Mutating a minibinder against a Streptomyces colicin immunity domain-containing protein

Target sequence: MEPVREHGAKATSALVPYVRLAEHFVAGQIDALQFDSRFWEEFHRSPQRISDADFAVLNELFYVVEDFVPDVDAREPGDVTEPELLAAAKTFLDHCRAG

Starting binder: MRRYTEAERKRLYREAREVIKASVAELYEELDKVAEDDPEKARDLFFRIAFYRGLLSKFALIAAGKLPDGRIEELLEELAQ

A model of the two together, with the target as the first chain:
């Protein structure tokens, strides 16, 4: 088991905007389509490289969002659904807290 | 009035998705070739991936009626770039 370092850096971490976004989505304040669009806007806005540690935490969510298909009629097996996207956002928040 | 029907907006989303999947796949192939000591190029590739994914998310919003379809021609021009 690897030791877990307490993160005072979470307040200044590149993950903070994503944590806030995921919290709004989980709270029902934005829907899956808004979460999807704002996720990519946030990623594109960052002028600084995400650290390897922060990207490792974000990585699972990143690929789930990338596979999200909101149009039920266009979905194929393996495409991410709205409930799966929500579950991934919750898992991301758990990882950030456990960290 | 409206320039696009719901069916046309959904079709545009599916077509954009296919083009964007191909472009993103090429960007990931390039990312696999980036040396660890070239972080500027890796950052550029990730930003370009996010650009394409952002475009697709806008087509999805239009298909769902959550963004006006007056932006469609602008988005298609960005995609063709």
């Amino acid at each position: 088991m690897e030791p877990v370092r307490e993160h005072g850096a979470k307040a200044t971490s590149a993950l903070v905007p994503y944590v806030r976004l995921a919290e709004h989505f989980v709270a029902g304040q934005i829907d899956a389509l808004q979460f999807d669009s704002r996720f990519w806007e946030e990623f594109h806005r960052s002028p600084q490289r995400i650290s390897d540690a922060d990207f490792a935490v974000l990585n699972e969510l990143f690929y789930v969002v990338e596979d999200f298909v909101p149009d039920v009629d266009a979905r194929e097996p393996g495409d991410v659904t709205e409930p799966e996207l929500l579950a991934a956002a919750k898992t991301f928040l758990d990882h950030c807290r456990a960290g | 009035m409206r320039r696009y029907t719901e069916a046309e907006r959904k079709r545009l989303y599916r077509e954009a998705r296919e083009v964007i999947k191909a472009s993103v796949a090429e960007l990931y192939e390039e990312l696999d070739k980036v040396a660890e000591d070239d972080p500027e190029k890796a950052r550029d590739l990730f930003f370009r991936i996010a650009f394409y994914r952002g475009l697709l998310s806008k087509f999805a919003l239009i298909a769902a009626g959550k963004l006006p379809d007056g932006r469609i021609e602008e988005l298609l021009e960005e995609l063709a770039q």

All structures here are computed models, and all binding outcomes are predicted from them rather than measured.

The starting binder is the first working design, and its Ile49 grazes target Phe62 and Glu66. True or false: I49T changes binding very little.

Prediction: False; binding deteriorates sharply. Thr49 grazes only Phe62, and binder Tyr28 leaves target Tyr63, although binder Ala60 gains target Pro70. The larger, nonpolar isoleucine may support the surrounding packing.

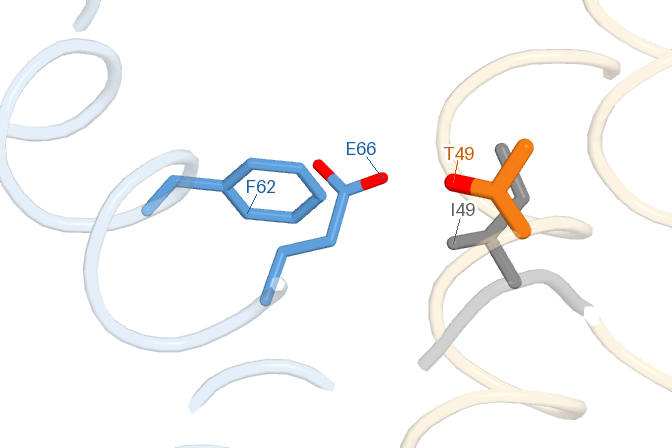
I49T, with the old side chain gray, the new one orange, and target Phe62 and Glu66 blue. Throughout, dashed lines are the polar contacts of just the one model drawn; the discussion ignores those that don't recur across predictions.

Binder Phe51 brushes target His44, and binder Leu61 rests on target Leu33. Does F51S+L61Y reduce the binder's hold?

Prediction: Yes, the hold is reduced. Ser51 hydrogen-bonds to His44 and Tyr61 adds target Ser37, but binder Ser57 loses target Asp36 and Ser37. Tyrosine may crowd this spot, though either mutation could be responsible.

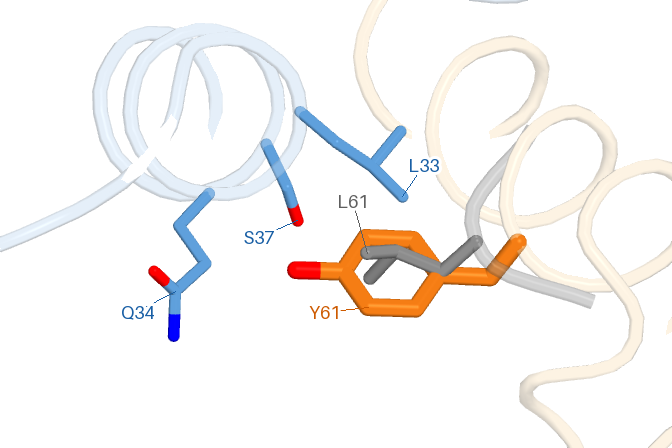
L61Y beside target Leu33, Gln34 and Ser37.

Binder Gly54 lightly touches target Trp40, as binder Ala60 does target Leu33 and Pro70. With G54S+A60G, is binding tightened or loosened?

Prediction: Loosened, by the look of it. Ser54 packs against Trp40, while Gly60 only skims Pro70. Glycine may destabilize the second helix, or serine may fit too snugly.

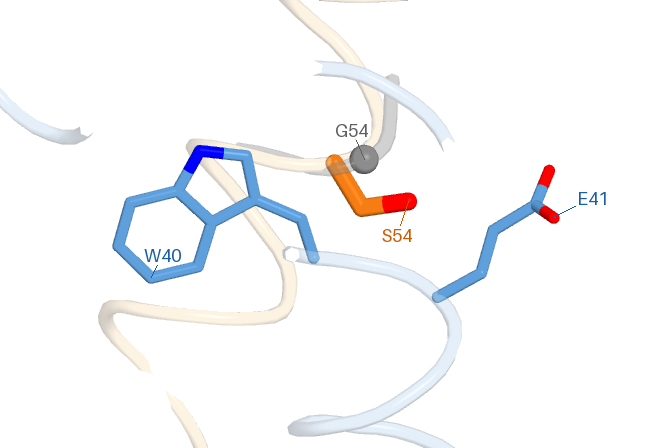
G54S beside target Trp40 and Glu41.

Binder Phe46 lies against target Phe43 and Phe55, and binder Leu61 against target Leu33. Which tag fits F46L+L61V: better, worse or tie?

Prediction: Worse, by far. No reliable bound arrangement emerges. Shrinking both hydrophobic side chains may leave their target patches poorly covered.

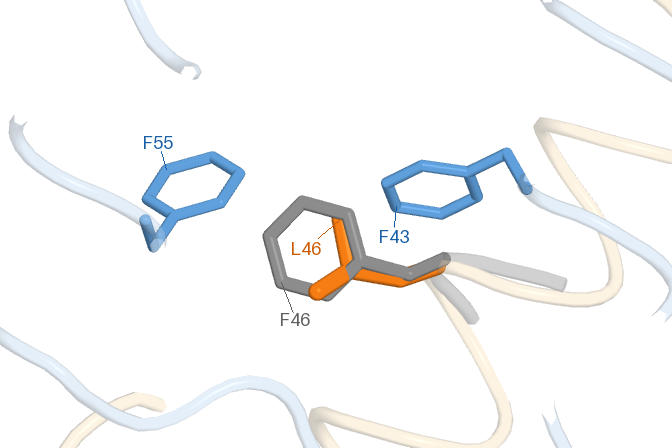
F46L overlaid on the working design's pose, with target Phe43 and Phe55.

Binder Tyr28 packs against target Tyr63 and Glu66, hydrogen-bonding to the latter. Lys66, in a binder loop, forms a salt bridge with target Asp31 and touches target Leu33. True or false: Y28D+K66N changes binding very little.

Prediction: False; binding deteriorates. Asp28 puts a negative charge near Glu66, which loses its salt bridge to binder Arg53, and Asn66 only grazes Leu33. Repulsion and lost charge pairs probably both contribute.

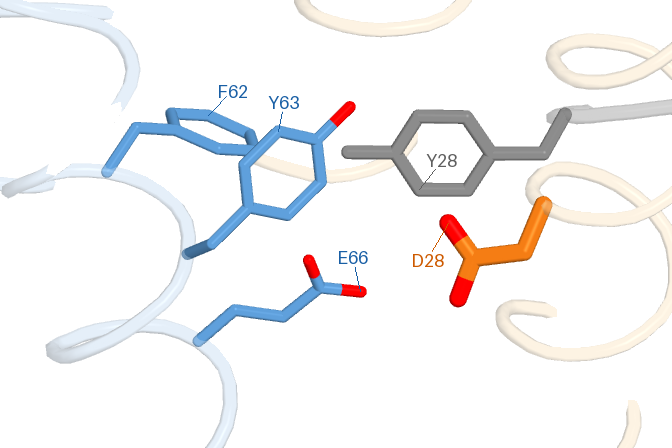
Y28D beside target Phe62, Tyr63 and Glu66.

Binder Arg14 pairs with target Asp71, while binder Phe46 meets target Phe43 and Phe55. May I ask whether R14Y+F46I reduces the hold?

Prediction: No, the hold is about the same. Tyr14 trades the salt bridge for packing against target Ala74. Ile46 keeps both aromatic partners and adds target Phe62, suggesting that position 46 can manage without a ring.

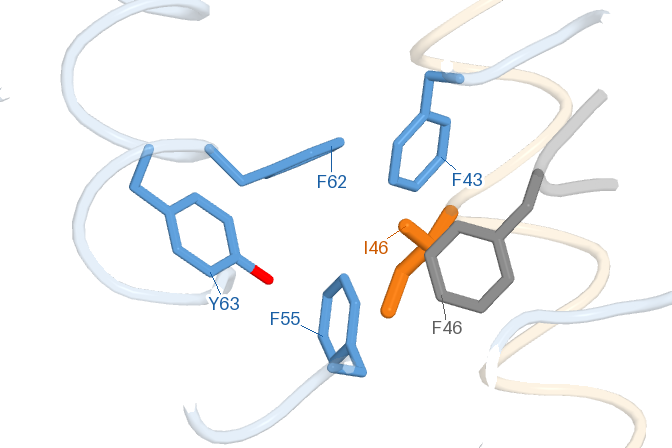
F46I among target Phe43, Phe55, Phe62 and Tyr63.

Binder Arg43 has no steady target partner, and binder Leu61 contacts target Leu33. With R43F+L61F, is binding tightened or loosened?

Prediction: Seemingly neither. Binder Phe43 meets target Phe43, Gln48, Arg49 and Ile50. Phe61 adds target Ser37, and binder Ser57 loses its contacts, as it did with Tyr61. Gains and losses may cancel.

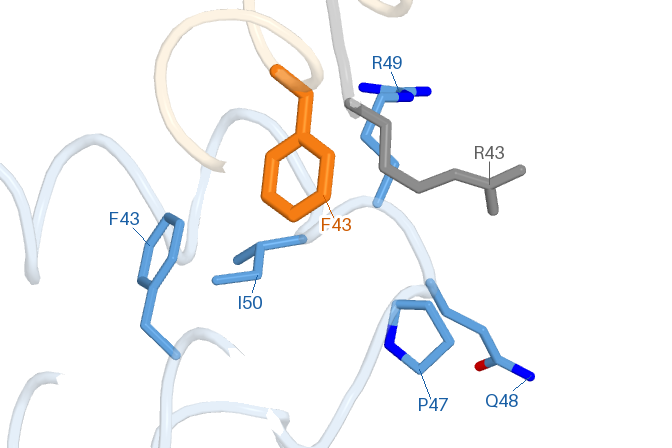
R43F beside target Phe43, Gln48, Arg49 and Ile50.

Binder Ala60 skims target Leu33 and Pro70, and binder Lys66 engages target Asp31 and Leu33. Is A60V+K66R better, worse or a tie?

Prediction: Much worse. The model cannot place the binder with confidence. Arginine preserves the charge, so side-chain bulk or shape at either position may be the trouble.

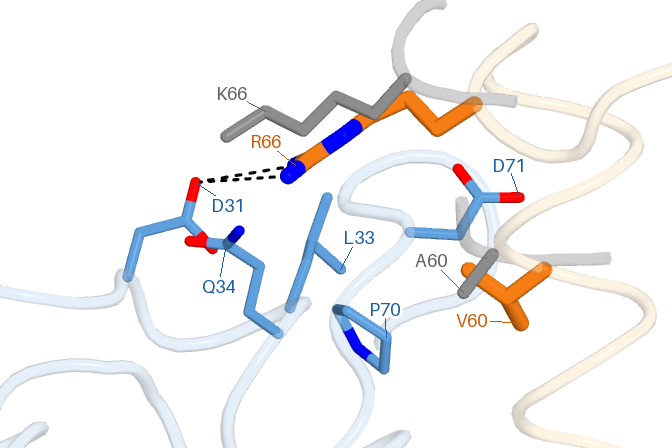
A60V+K66R near target Asp31, Leu33 and Pro70.

Binder Arg53 lies against target Trp40 and forms a salt bridge with target Glu66. True or false: R53I changes binding very little.

Prediction: False; binding deteriorates severely, leaving no dependable complex. Isoleucine has neither the reach nor the positive charge to pair with Glu66, which probably explains the loss.

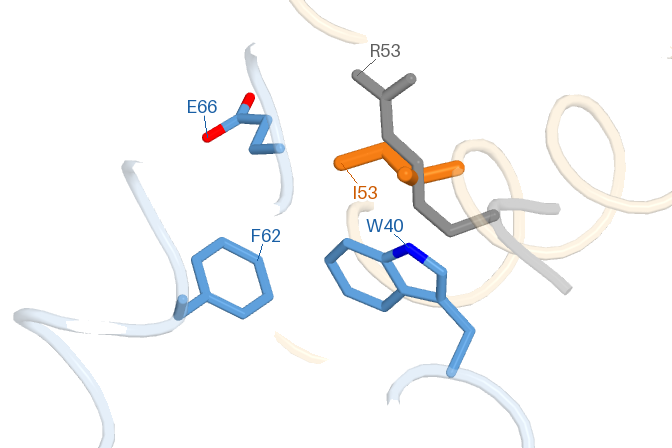
R53I beside target Trp40, Phe62 and Glu66.

Binder Lys66 pairs with target Asp31 and leans on target Leu33. Does K66Q reduce the hold?

Prediction: No, the hold becomes firmer. Gln66 hydrogen-bonds to target Asp31 and Gln34. Its amide can both donate and accept hydrogen bonds, and it seems to reach partners that the shorter asparagine missed. K66Q is the first mutation to enter the working design.

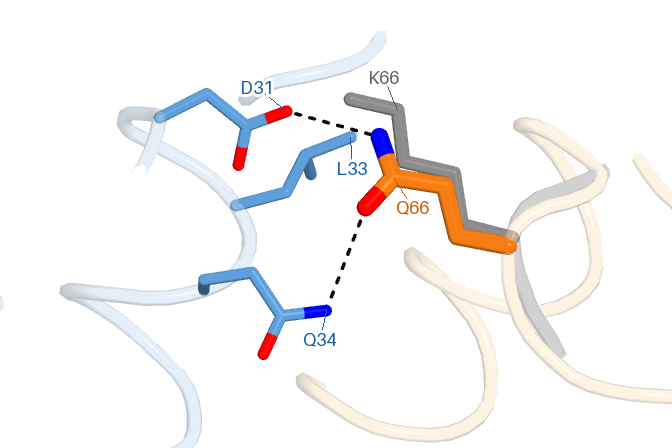
K66Q beside target Asp31, Leu33 and Gln34.

In this working design, binder Arg14 contacts target Asp71 and Ala74, and binder Ala50 nestles against target Trp40 and Phe43. With R14L+A50I, is binding tightened or loosened?

Prediction: Greatly loosened, it appears. Leu14 loses the salt bridge to Asp71. Ile50 adds target His44, but binder Tyr28 leaves target Tyr63. The lost charge, extra bulk at position 50, or both may be to blame.

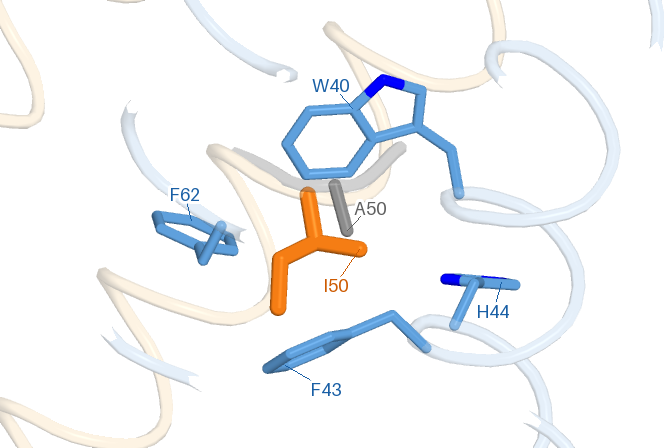
A50I beside target Trp40, Phe43 and His44.

Binder Arg53 engages target Trp40 and Glu66, and binder Gln66 bonds to target Asp31 and Gln34. Which tag fits R53K+Q66Y: better, worse or tie?

Prediction: Tie. Lys53 retains the packing and salt bridge, while Tyr66 hydrogen-bonds to Asp31 and lies against target Leu33 and Gln34. The essential chemistry seems preserved, but the working design stays as it is.

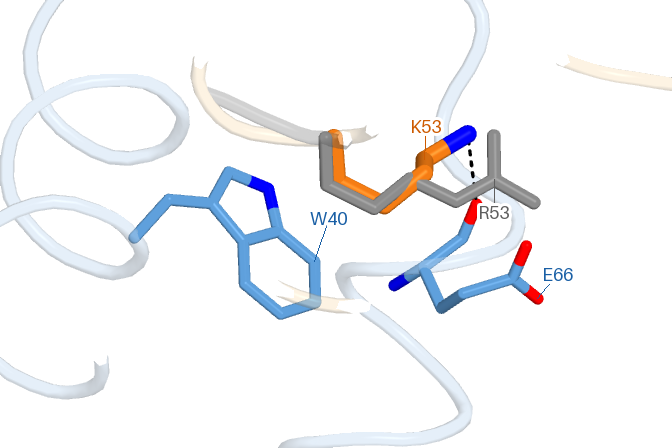
R53K beside target Trp40 and Glu66.

Ala50, on the binder's second helix, sits against target Trp40 and Phe43. True or false: A50W changes binding very little.

Prediction: False; binding deteriorates drastically, and no convincing placement is found. Tryptophan probably cannot fit where a methyl group already meets the target's rings.

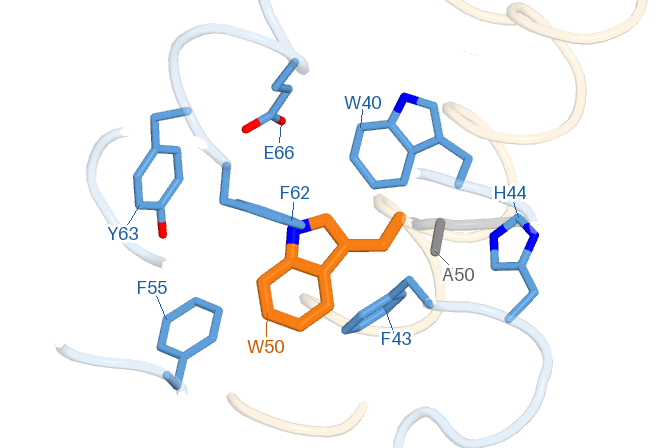
A50W among target Trp40, Phe43, His44 and Phe62.

Binder Phe47 rests on target Pro47, while binder Asp69 has no lasting target contact. Might F47Q+D69S reduce the hold?

Prediction: No, the hold becomes firmer. Gln47 keeps Pro47, packs against target His44 and hydrogen-bonds to its backbone, and binder Ala50 also gains His44. Ser69 finds no partner, so glutamine is the likelier cause, though it is not tested alone. Both mutations are carried forward.

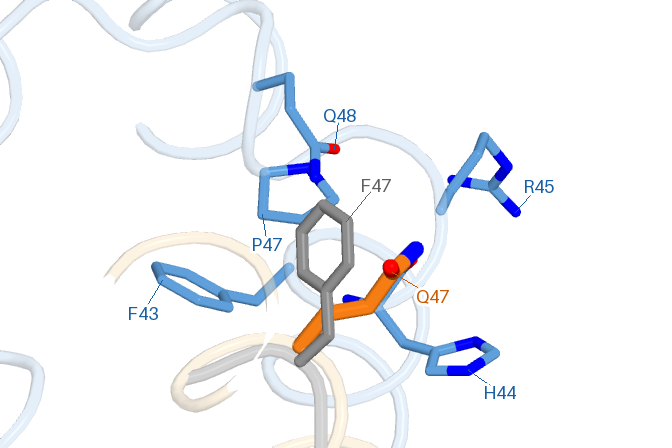
F47Q beside target His44, Pro47 and Gln48.

Ala35, in a binder loop, makes no regular contact with the target. With A35K, is binding tightened or loosened?

Prediction: Seemingly neither. Lys35 also lacks a target partner and presumably faces solvent. The mutation is not kept.

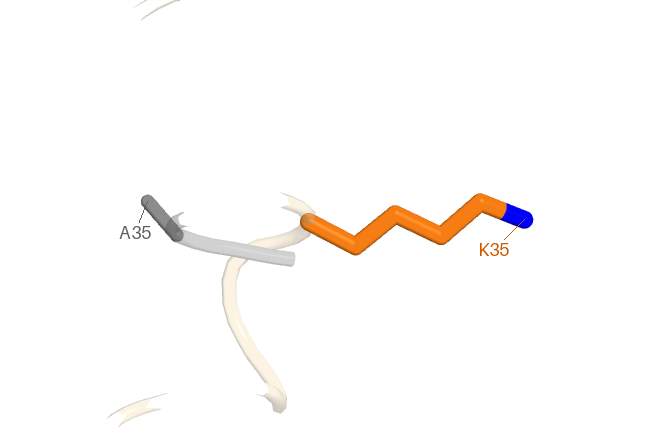
A35K, with no target residue close enough to draw.

Arg11 and Leu27, on the binder's first helix, have no steady target partners. Is R11E+L27I better, worse or a tie?

Prediction: Better. Neither new residue engages the target, and binder Phe51 loses its packing with target His44, so the contacts do not explain the gain. Both mutations join the working design.

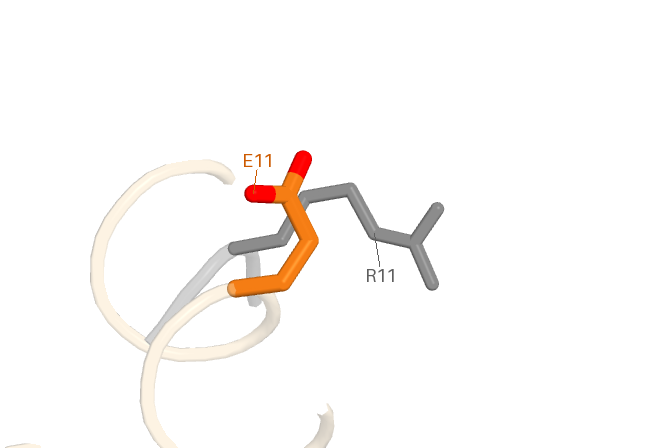
R11E, with no target residue close enough to draw.

Binder Arg14 forms a salt bridge with target Asp71, and binder Leu61 touches target Leu33. True or false: R14D+L61M changes binding very little.

Prediction: False; binding deteriorates steeply, with no trustworthy bound structure. Asp14 may repel Asp71, although methionine's share of the loss cannot be separated.

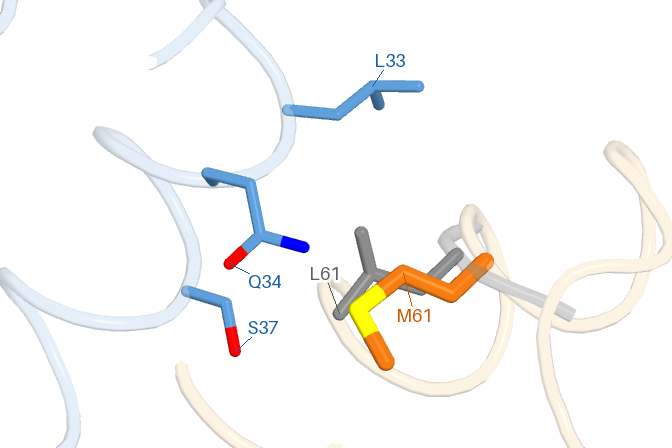
L61M overlaid on the working design's pose, with target Leu33, Gln34 and Ser37.

The best design overall carries R11E+L27I+F47Q+K66Q+D69S and is predicted to bind far better than the start.

Final binder: MRRYTEAERKELYREAREVIKASVAEIYEELDKVAEDDPEKARDLFQRIAFYRGLLSKFALIAAGQLPSGRIEELLEELAQ

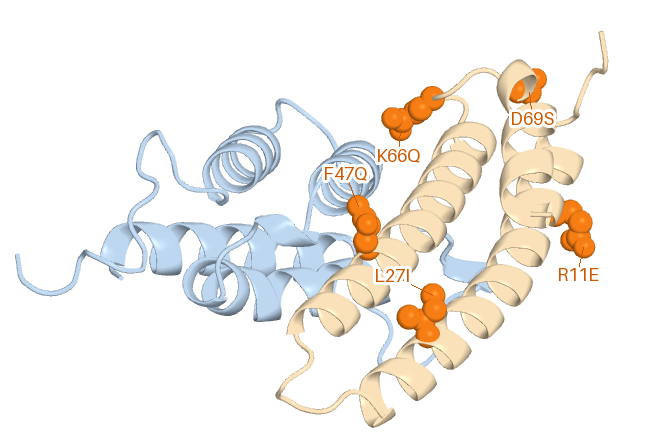
The final complex, with the target pale blue, the binder pale orange and the mutated side chains as orange spheres.

The predictions favor a binder whose second helix fits closely against the target's aromatic face. That means phenylalanine or possibly isoleucine at binder position 46 for target Phe43, Phe55 and Phe62, a small alanine at 50 against target Trp40, and a long, positive side chain at 53 for target Glu66. Binder Ile49 is worth keeping despite its light contact. Glutamine suits position 66, facing target Asp31 and Gln34, and probably 47, facing target His44 and Gln48.

Around this core, the best model keeps binder Tyr28 on target Tyr63 and Glu66, binder Ser57 on target Ser37, and binder Leu61 on target Leu33. Binder Arg14, Arg17, Arg43 and Lys58 pair with target Asp71, Asp79, Asp52 and Glu41, respectively.

The clearest things to avoid are threonine at binder position 49, great bulk at 50 and a short, uncharged side chain at 53. Paired mutations also warn, less certainly, against negative charges at 14 and 28, where the target is itself acidic.